# Mutating a minibinder against a Xanthomonadaceae isomerase

The target is 5-carboxymethyl-2-hydroxymuconate Delta-isomerase from Xanthomonadaceae, possibly just one domain of it.

Target sequence: MPHLILHHTANLTGFDPDAALAVANRALVDSGQFEAIAIKSRALVLDRYRVGDADAGQAFVHATLKILPGRSETLRAALGRLVHDALAPCLPSLDLHCQLCVEVVELQAATYTKSTHAPRVVPETRS

Starting 65-residue binder: GYENYSEKEKQEFVDDSVKAVRESVEKYGPNTPKTHKEIFKALRDLKKFLDPKQYEKAVDAIDSQ

Predicted starting complex, target first:
Amino acid sequence: MPHLILHHTANLTGFDPDAALAVANRALVDSGQFEAIAIKSRALVLDRYRVGDADAGQAFVHATLKILPGRSETLRAALGRLVHDALAPCLPSLDLHCQLCVEVVELQAATYTKSTHAPRVVPETRS
Amino acid sequence: GYENYSEKEKQEFVDDSVKAVRESVEKYGPNTPKTHKEIFKALRDLKKFLDPKQYEKAVDAIDSQ
């Protein structure tokens, strides 16, 4: 834990979601709040979307950072700003109005289950 | 040497970091770019000097401001 979920509208031509995820994950590592390998991030392209009453010329990127409870509102807001500021330079320069939105959501620890499944390796010292 | 710190010196680093964050909250508010930057500076610096248990406790102290 944590999880980063990034959705972006399909009209963001030239947006590199792999680069954006790498920059956001680096920022999260550098925050000192998470073990690097526990940060799992993904990006999804939105083929169907609408911004207000606009017919064209509007785009958005929406990021959700899911974390376990225990942090104050201040620290959660700081993490949200951290992610926002990491992603903002990744937006392509297009003739579009783009909104970058970031939210931080707490999961309940009692209902979060995780296991790690190691790759199959033949250990040198397997007795 | 300078890279070796006593438990008293480690606590002084924590106290100084807490004070800096508290002062930023009082002057600029809790949810401002200035205060958020101060929080992550404190956390980054303290992670260098504290073991994981000490760091977790220090994070709680920072986050109580």
């Amino acid at each position: 834990m944590p999880h980063l979920i990034l959705h972006h509208t399909a009209n963001l031509t030239g947006f590199d979601p792999d680069a954006a995820l790498a920059v956001a994950n680096r920022a999260l590592v550098d925050s000192g709040q998470f073990e690097a390998i526990a940060i799992k991030s993904r990006a999804l392209v939105l083929d169907r979307y609408r911004v207000g009453d606009a017919d064209a010329g509007q785009a958005f990127v929406h990021a959700t950072l899911k974390i376990l409870p225990g942090r104050s509102e201040t620290l959660r807001a700081a993490l949200g700003r951290l992610v926002h500021d990491a992603l903002a330079p990744c937006l392509p320069s297009l003739d579009l109005h783009c909104q970058l939105c970031v939210e931080v959501v707490e999961l309940q620890a009692a209902t979060y289950t995780k296991s790690t499944h190691a790759p199959r390796v033949v250990p040198e010292t397997r007795s | 040497g300078y890279e070796n710190y006593s438990e008293k010196e480690k606590q002084e680093f924590v106290d100084d970091s807490v004070k800096a964050v508290r002062e930023s909250v009082e002057k600029y508010g809790p949810n401002t770019p200035k205060t958020h930057k101060e929080i992550f500076k404190a956390l980054r610096d303290l992670k260098k000097f504290l073991d994981p248990k000490q760091y977790e406790k220090a994070v709680d102290a920072i986050d109580s401001q």

The target's site combines helical residues (Asp30, Ser31, Thr74, Leu75, Ala77, Ala78, Leu79, Arg81, Leu82) with loop residues (Gly32, Gln33, Gly70, Arg71, Ser72).

Structures and outcomes alike are computed predictions, not measurements. Each trial mutates the incumbent, the best binder so far. Mutations are always in the binder, and figures show target residues around them.

## Trial 1: Asn31Val, Pro33Leu, Phe40Ile, Asp63Glu

What happens when the loop and helices 2 and 3 change together?

Result: The variant scores far below the starting design, with no reliable placement on the target. In the incumbent, Pro33 rests against target Arg81, Phe40 against Ser31, Leu75, Ala78, Leu79 and Leu82, and Asp63 hydrogen-bonds to Ser72. Isoleucine may underfill that largely nonpolar patch, and glutamate may overreach the serine.

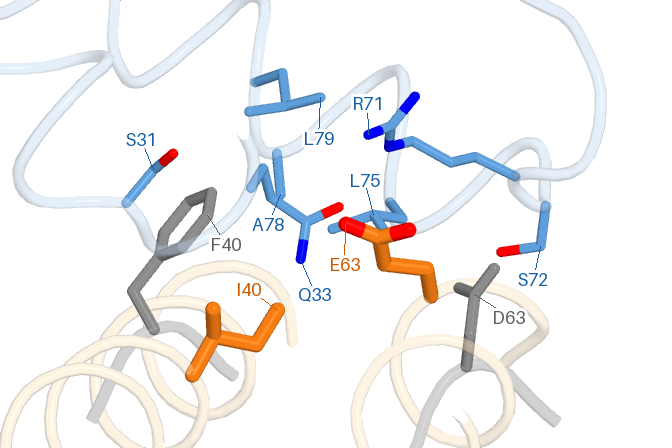
Phe40Ile and Asp63Glu overlaid on the incumbent's pose near target Leu75 and Ser72, with old side chains gray, new ones orange and target residues blue. Here and below, any dashes link polar atoms that lie close in one sampled model; some don't hold up in repeat predictions, and the text doesn't count them.

## Trial 2: Glu3Ser, Ala42Ser, Phe49Val, Asp60Lys

What do positions outside the interface contribute?

Result: These mutations are predicted to improve binding, and all carry forward. None of these positions holds a lasting target contact before or after, so contacts do not explain the gain.

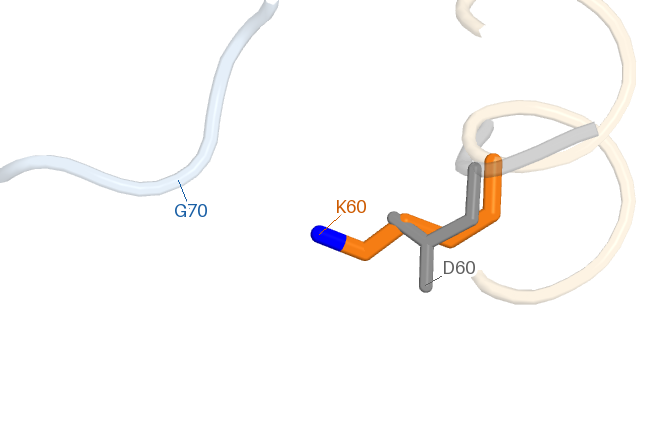
Asp60Lys with target Gly70.

## Trial 3: Pro30Ile, Pro33Met, Leu43Val, Lys60Asn

What follows from replacing both interface prolines?

Result: The design scores far below the incumbent and has no dependable pose. Pro30, in the loop, lies against target Thr74, and Pro33, in helix 2, against Arg81. Their rigid rings may also shape the turn between them.

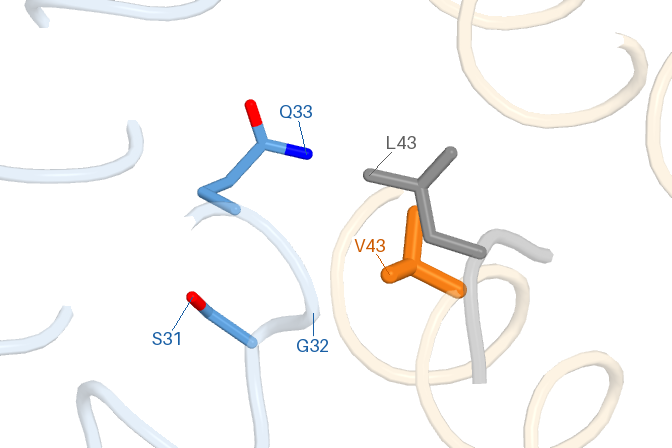
Leu43Val beside target Ser31, Gly32 and Gln33.

## Trial 4: Thr32Ser, Glu38Gln, Asp45Glu, Tyr55Phe

How does this conservative set fare?

Result: It scores about level with the incumbent, which stays. On helix 3, Phe55 still leans on target Gly32 but lacks tyrosine's hydrogen bond to that backbone. Meanwhile, binder Asn31 gains a backbone hydrogen bond to Arg81. The hydroxyl looks dispensable here, although a loss and a gain could cancel.

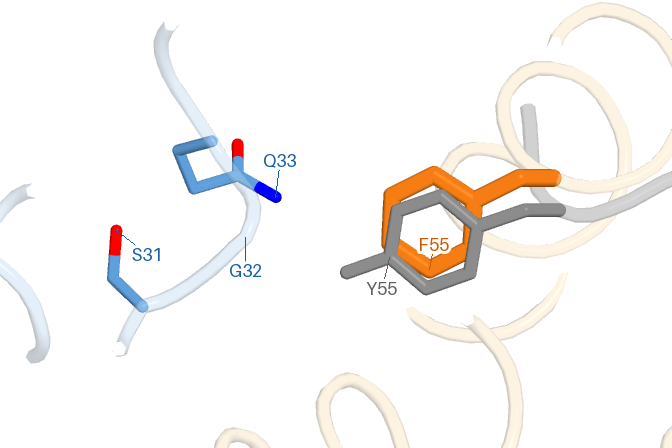
Tyr55Phe beside target Ser31, Gly32 and Gln33.

## Trial 5: His36Phe, Ile39Leu, Phe40Leu, Leu43Ile

What does reshuffling helix 2's contact face do?

Result: It is predicted to impair binding greatly, leaving the pose uncertain. His36 sits against target Ala77, Ala78 and Arg81 and hydrogen-bonds to that arginine, which phenylalanine's side chain cannot do. Leucine also offers less surface than Phe40.

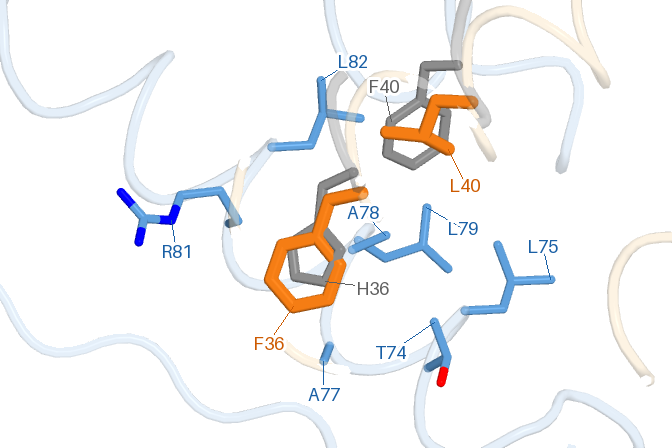
His36Phe and Phe40Leu facing target Ala78, Leu79 and Arg81.

## Trial 6: Pro30Leu, His36Phe, Tyr55Phe, Val59Ala

How do these nonpolar replacements behave?

Result: The variant scores far below the incumbent and cannot be placed reliably. Tyr55Phe is tolerated in trial 4, and Val59 only grazes target Gln33, so suspicion falls on losing Pro30's contact with Thr74 or His36's bond to Arg81.

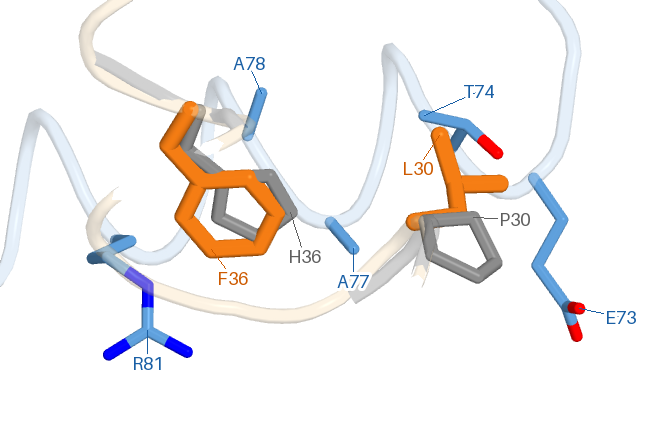
His36Phe and Pro30Leu overlaid on the incumbent's pose near target Thr74 and Arg81.

## Trial 7: Ile39Pro, Phe40Lys, Leu43Asn, Lys47Met

What happens with a proline and new polar groups in helix 2?

Result: Predicted binding is severely impaired, with no trustworthy pose. Lysine would put charge where Phe40 meets the target's leucines, and proline may kink the helix where Ile39 brushes Thr74 and Leu75.

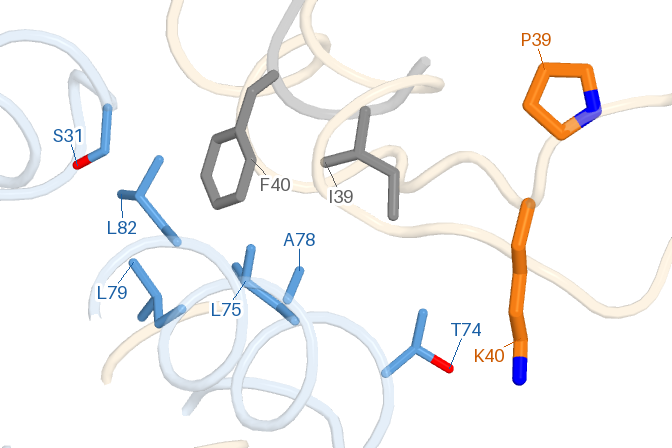
Phe40Lys and Ile39Pro overlaid on the incumbent's pose near target Thr74, Leu75 and Leu79.

## Trial 8: Pro30Ile, Leu43Ala, Lys47Arg, Asp63Glu

What about changes around the interface's rim?

Result: This design scores far below the incumbent, its placement unresolved. Asp63 bonds to both the side chain and backbone of target Ser72 and touches Leu75, an arrangement that may depend on its length. Losing Pro30 or shrinking Leu43 could matter too.

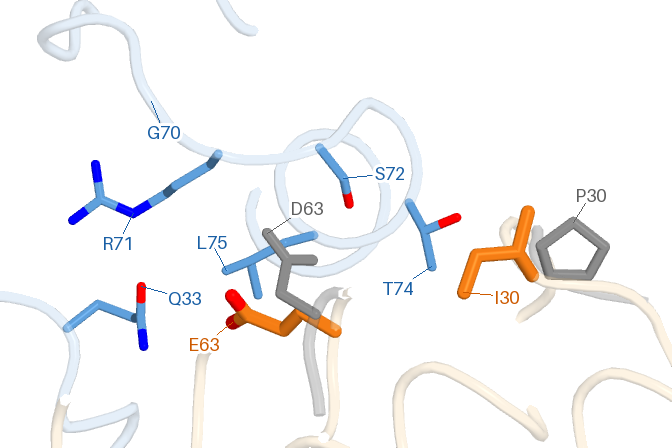
Asp63Glu and Pro30Ile overlaid on the incumbent's pose near target Ser72 and Thr74.

## Trial 9: Pro30His, His36Gln, Phe40Ile, Asp63Ser

How do alternative hydrogen-bonding groups compare?

Result: The set is predicted to impair binding sharply, and no firm pose emerges. Glutamine and serine can hydrogen-bond but may not reach target Arg81 and Ser72 as His36 and Asp63 do. Phe40's ring disappears too, so the cause is unclear.

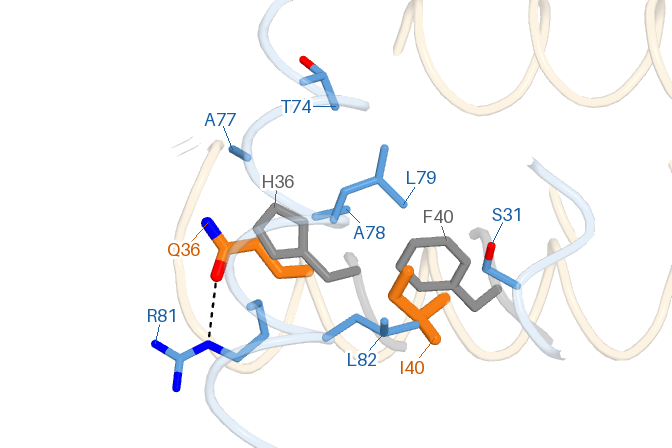
His36Gln and Phe40Ile near target Ala78, Arg81 and Leu82.

## Trial 10: Phe40Pro, Leu43Tyr, Lys60Glu, Asp63Glu

What if helix 2's aromatic ring moves one turn along?

Result: The variant scores far below the incumbent, without a credible pose. Proline removes the ring from target Leu75, Leu79 and Leu82 and may distort the helix, obscuring any effect of Tyr43.

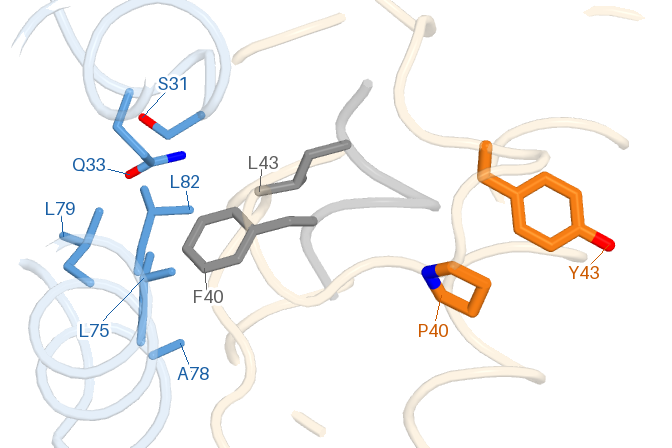
Phe40Pro and Leu43Tyr overlaid on the incumbent's pose near target Gln33 and Leu75.

## Trial 11: Asn31Glu, Pro33Arg, Ile39Leu, Phe40Trp

How do a larger ring and new charges fare?

Result: A large impairment of binding is predicted, and the pose is unreliable. Tryptophan may not fit Phe40's space beside target Ala78, while arginine in place of Pro33 could repel Arg81.

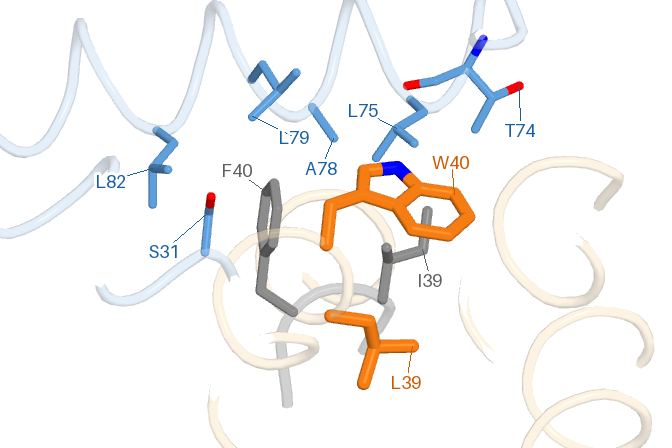
Phe40Trp and Ile39Leu overlaid on the incumbent's pose near target Leu75 and Ala78.

## Trial 12: Pro30Arg, Asn31Arg, Phe40Tyr, Tyr55Val

What comes of changing the loop and both interface aromatics at 40 and 55?

Result: The design scores far below the incumbent and finds no settled position. The arginines add positive charge near target Arg81, Tyr40 brings a hydroxyl to the leucine patch, and Val55 may fall short of Gly32. Any could contribute.

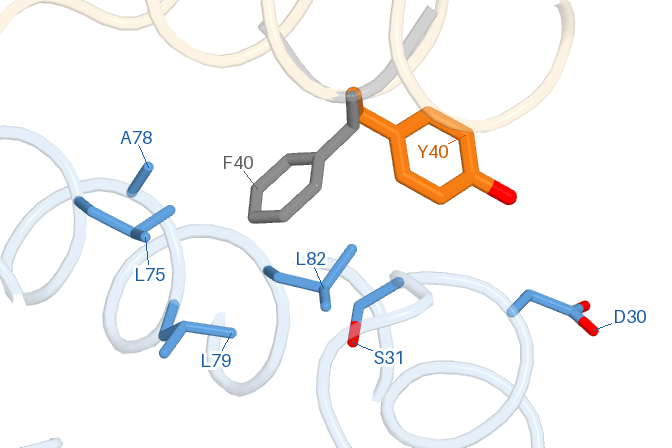
Phe40Tyr overlaid on the incumbent's pose near target Ser31, Leu79 and Leu82.

## Trial 13: Asn31Gly, Phe40His, Leu43Glu, Lys47Asp

How does a more polar helix 2 behave?

Result: These mutations are predicted to impair binding heavily, with no convincing pose. Histidine is smaller and more polar than Phe40, probably a poor match for the target's leucines. Acids also replace light contacts with Ser31, Gly32 and Gln33.

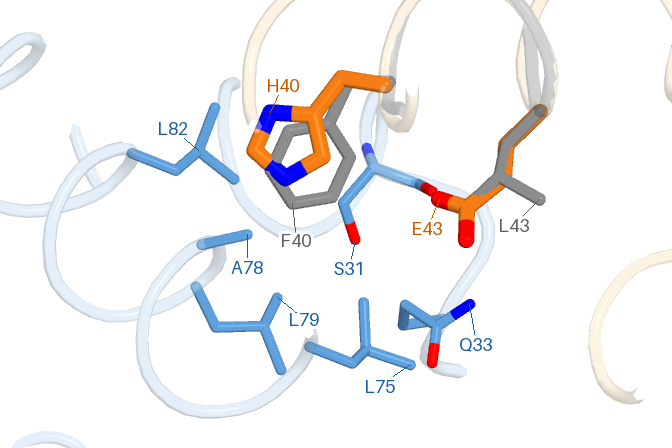
Phe40His and Leu43Glu overlaid on the incumbent's pose near target Gln33 and Leu75.

## Trial 14: His36Phe, Leu43Val, Tyr55Phe, Lys60Asp

What does this combination of familiar side chains do?

Result: It scores far below the incumbent, its pose undetermined. His36Phe again removes a hydrogen bond to target Arg81, but Leu43 also shrinks and part of trial 2 is reversed, so no mutation is singled out.

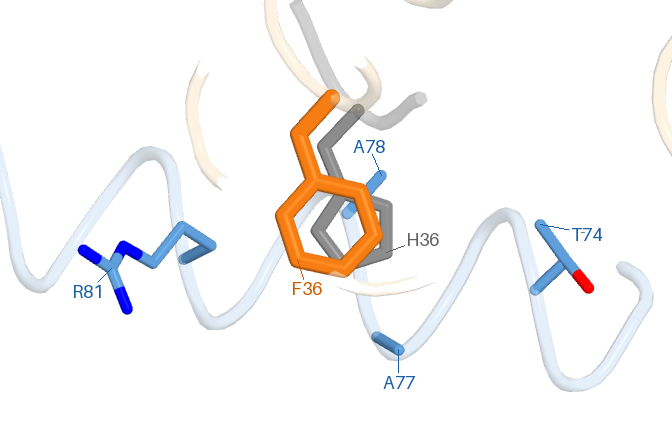
His36Phe near target Ala77, Ala78 and Arg81.

## Trial 15: Ile39Met, Leu43Gln, Lys47Glu, Lys60Arg

What role do peripheral positions play?

Result: Predicted binding is greatly impaired, with no reliable placement. Ile39, Leu43 and Lys47 only skim the target and Lys60 has no persistent contact, so contacts explain little. The nonpolar residues may support helix 2's packing.

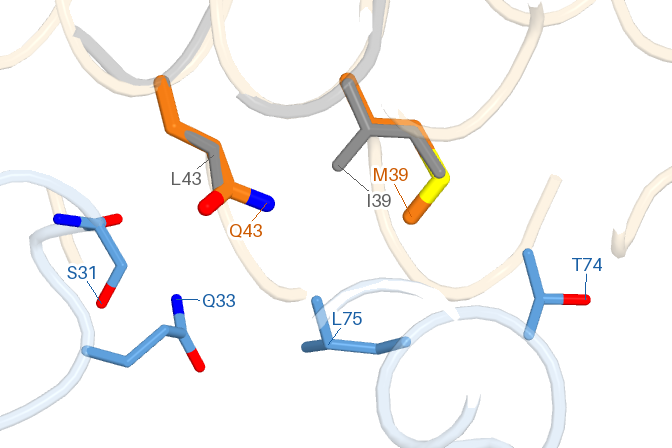
Leu43Gln and Ile39Met overlaid on the incumbent's pose near target Gln33 and Leu75.

## Trial 16: Pro33Glu, His36Ser, Lys47Thr, Val59Tyr

What happens with an acid near target Arg81?

Result: The variant scores far below the incumbent and lacks a dependable pose. Glu33 could in principle pair with the arginine, but Pro33's ring is gone, and serine probably cannot cover Ala77 and Ala78 as His36 does.

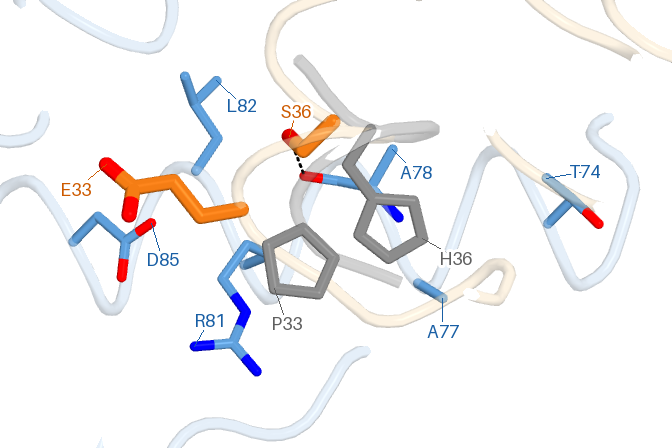
His36Ser and Pro33Glu near target Ala77, Arg81 and Asp85.

## Trial 17: Thr32Ser, Glu38Gln, Leu43Phe, Asp45Glu

How does phenylalanine at 43 fare with these conservative swaps?

Result: The design scores above the incumbent, and all its mutations carry forward. Where Leu43 only brushes target Ser31 and Gln33, Phe43 presses against Gln33 and Leu75, extending the nonpolar contact beside Phe40. Binder Asn31 again gains its backbone bond to Arg81.

The other mutations also appear in the level-scoring trial 4, making Leu43Phe the likely contributor. That trial includes Tyr55Phe, however, so the comparison is imperfect.

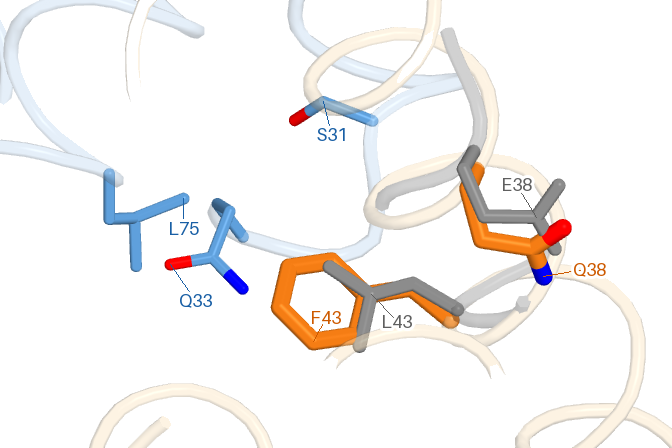
Leu43Phe and Glu38Gln, with target Ser31, Gln33 and Leu75.

## Trial 18: Pro33Trp, His36Ile, Phe43Tyr, Tyr55Thr

What follows from exchanging these ring-bearing side chains?

Result: The mutations are predicted to impair binding drastically, leaving no trustworthy pose. Isoleucine cannot reproduce His36's bond to target Arg81, tryptophan may crowd that arginine, and threonine may miss Gly32. Tyr43's own effect remains unknown.

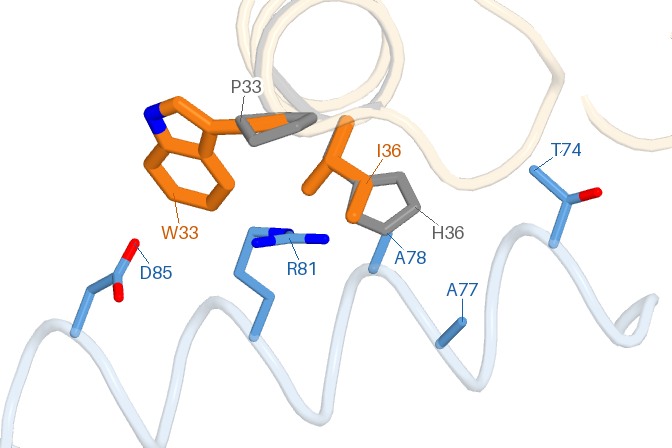
His36Ile and Pro33Trp overlaid on the incumbent's pose near target Ala78 and Arg81.

## What this target wants

The best design comes from trial 17 and scores far above the start, with a confidently predicted interface. It carries Glu3Ser, Thr32Ser, Glu38Gln, Ala42Ser, Leu43Phe, Asp45Glu, Phe49Val and Asp60Lys.

Final binder: GYSNYSEKEKQEFVDDSVKAVRESVEKYGPNSPKTHKQIFKSFRELKKVLDPKQYEKAVKAIDSQ

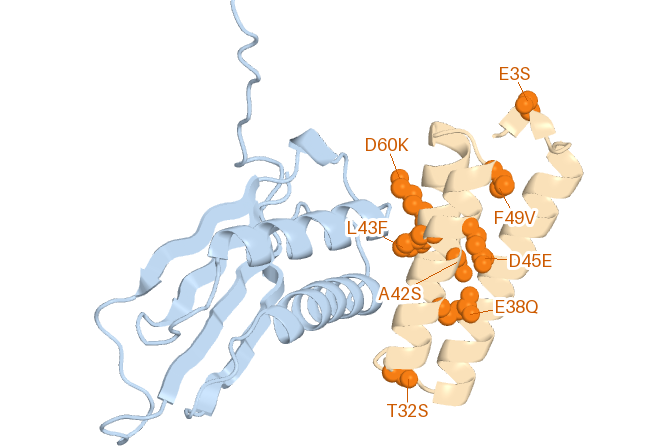
The final complex, with the target pale blue, the binder pale orange and side chains that differ from the start as orange spheres.

The predictions favor a nonpolar center: binder Phe40 on the target's Leu75, Ala78, Leu79 and Leu82, with Phe43 alongside on Gln33 and Leu75. Around it, they favor His36 and the Asn31 backbone bonding to target Arg81, the short acid Asp63 bonding to Ser72, and compact prolines at 30 and 33 against Thr74 and Arg81. Position 55 appears to suit an aromatic ring against Gly32, with the hydroxyl possibly optional.

The predictions discourage replacing Pro30, Pro33, His36, Phe40 or Asp63, even with similar residues, and putting small or polar side chains at 43. Every variant that does so scores far lower, though each carries several mutations, so these preferences remain inferences.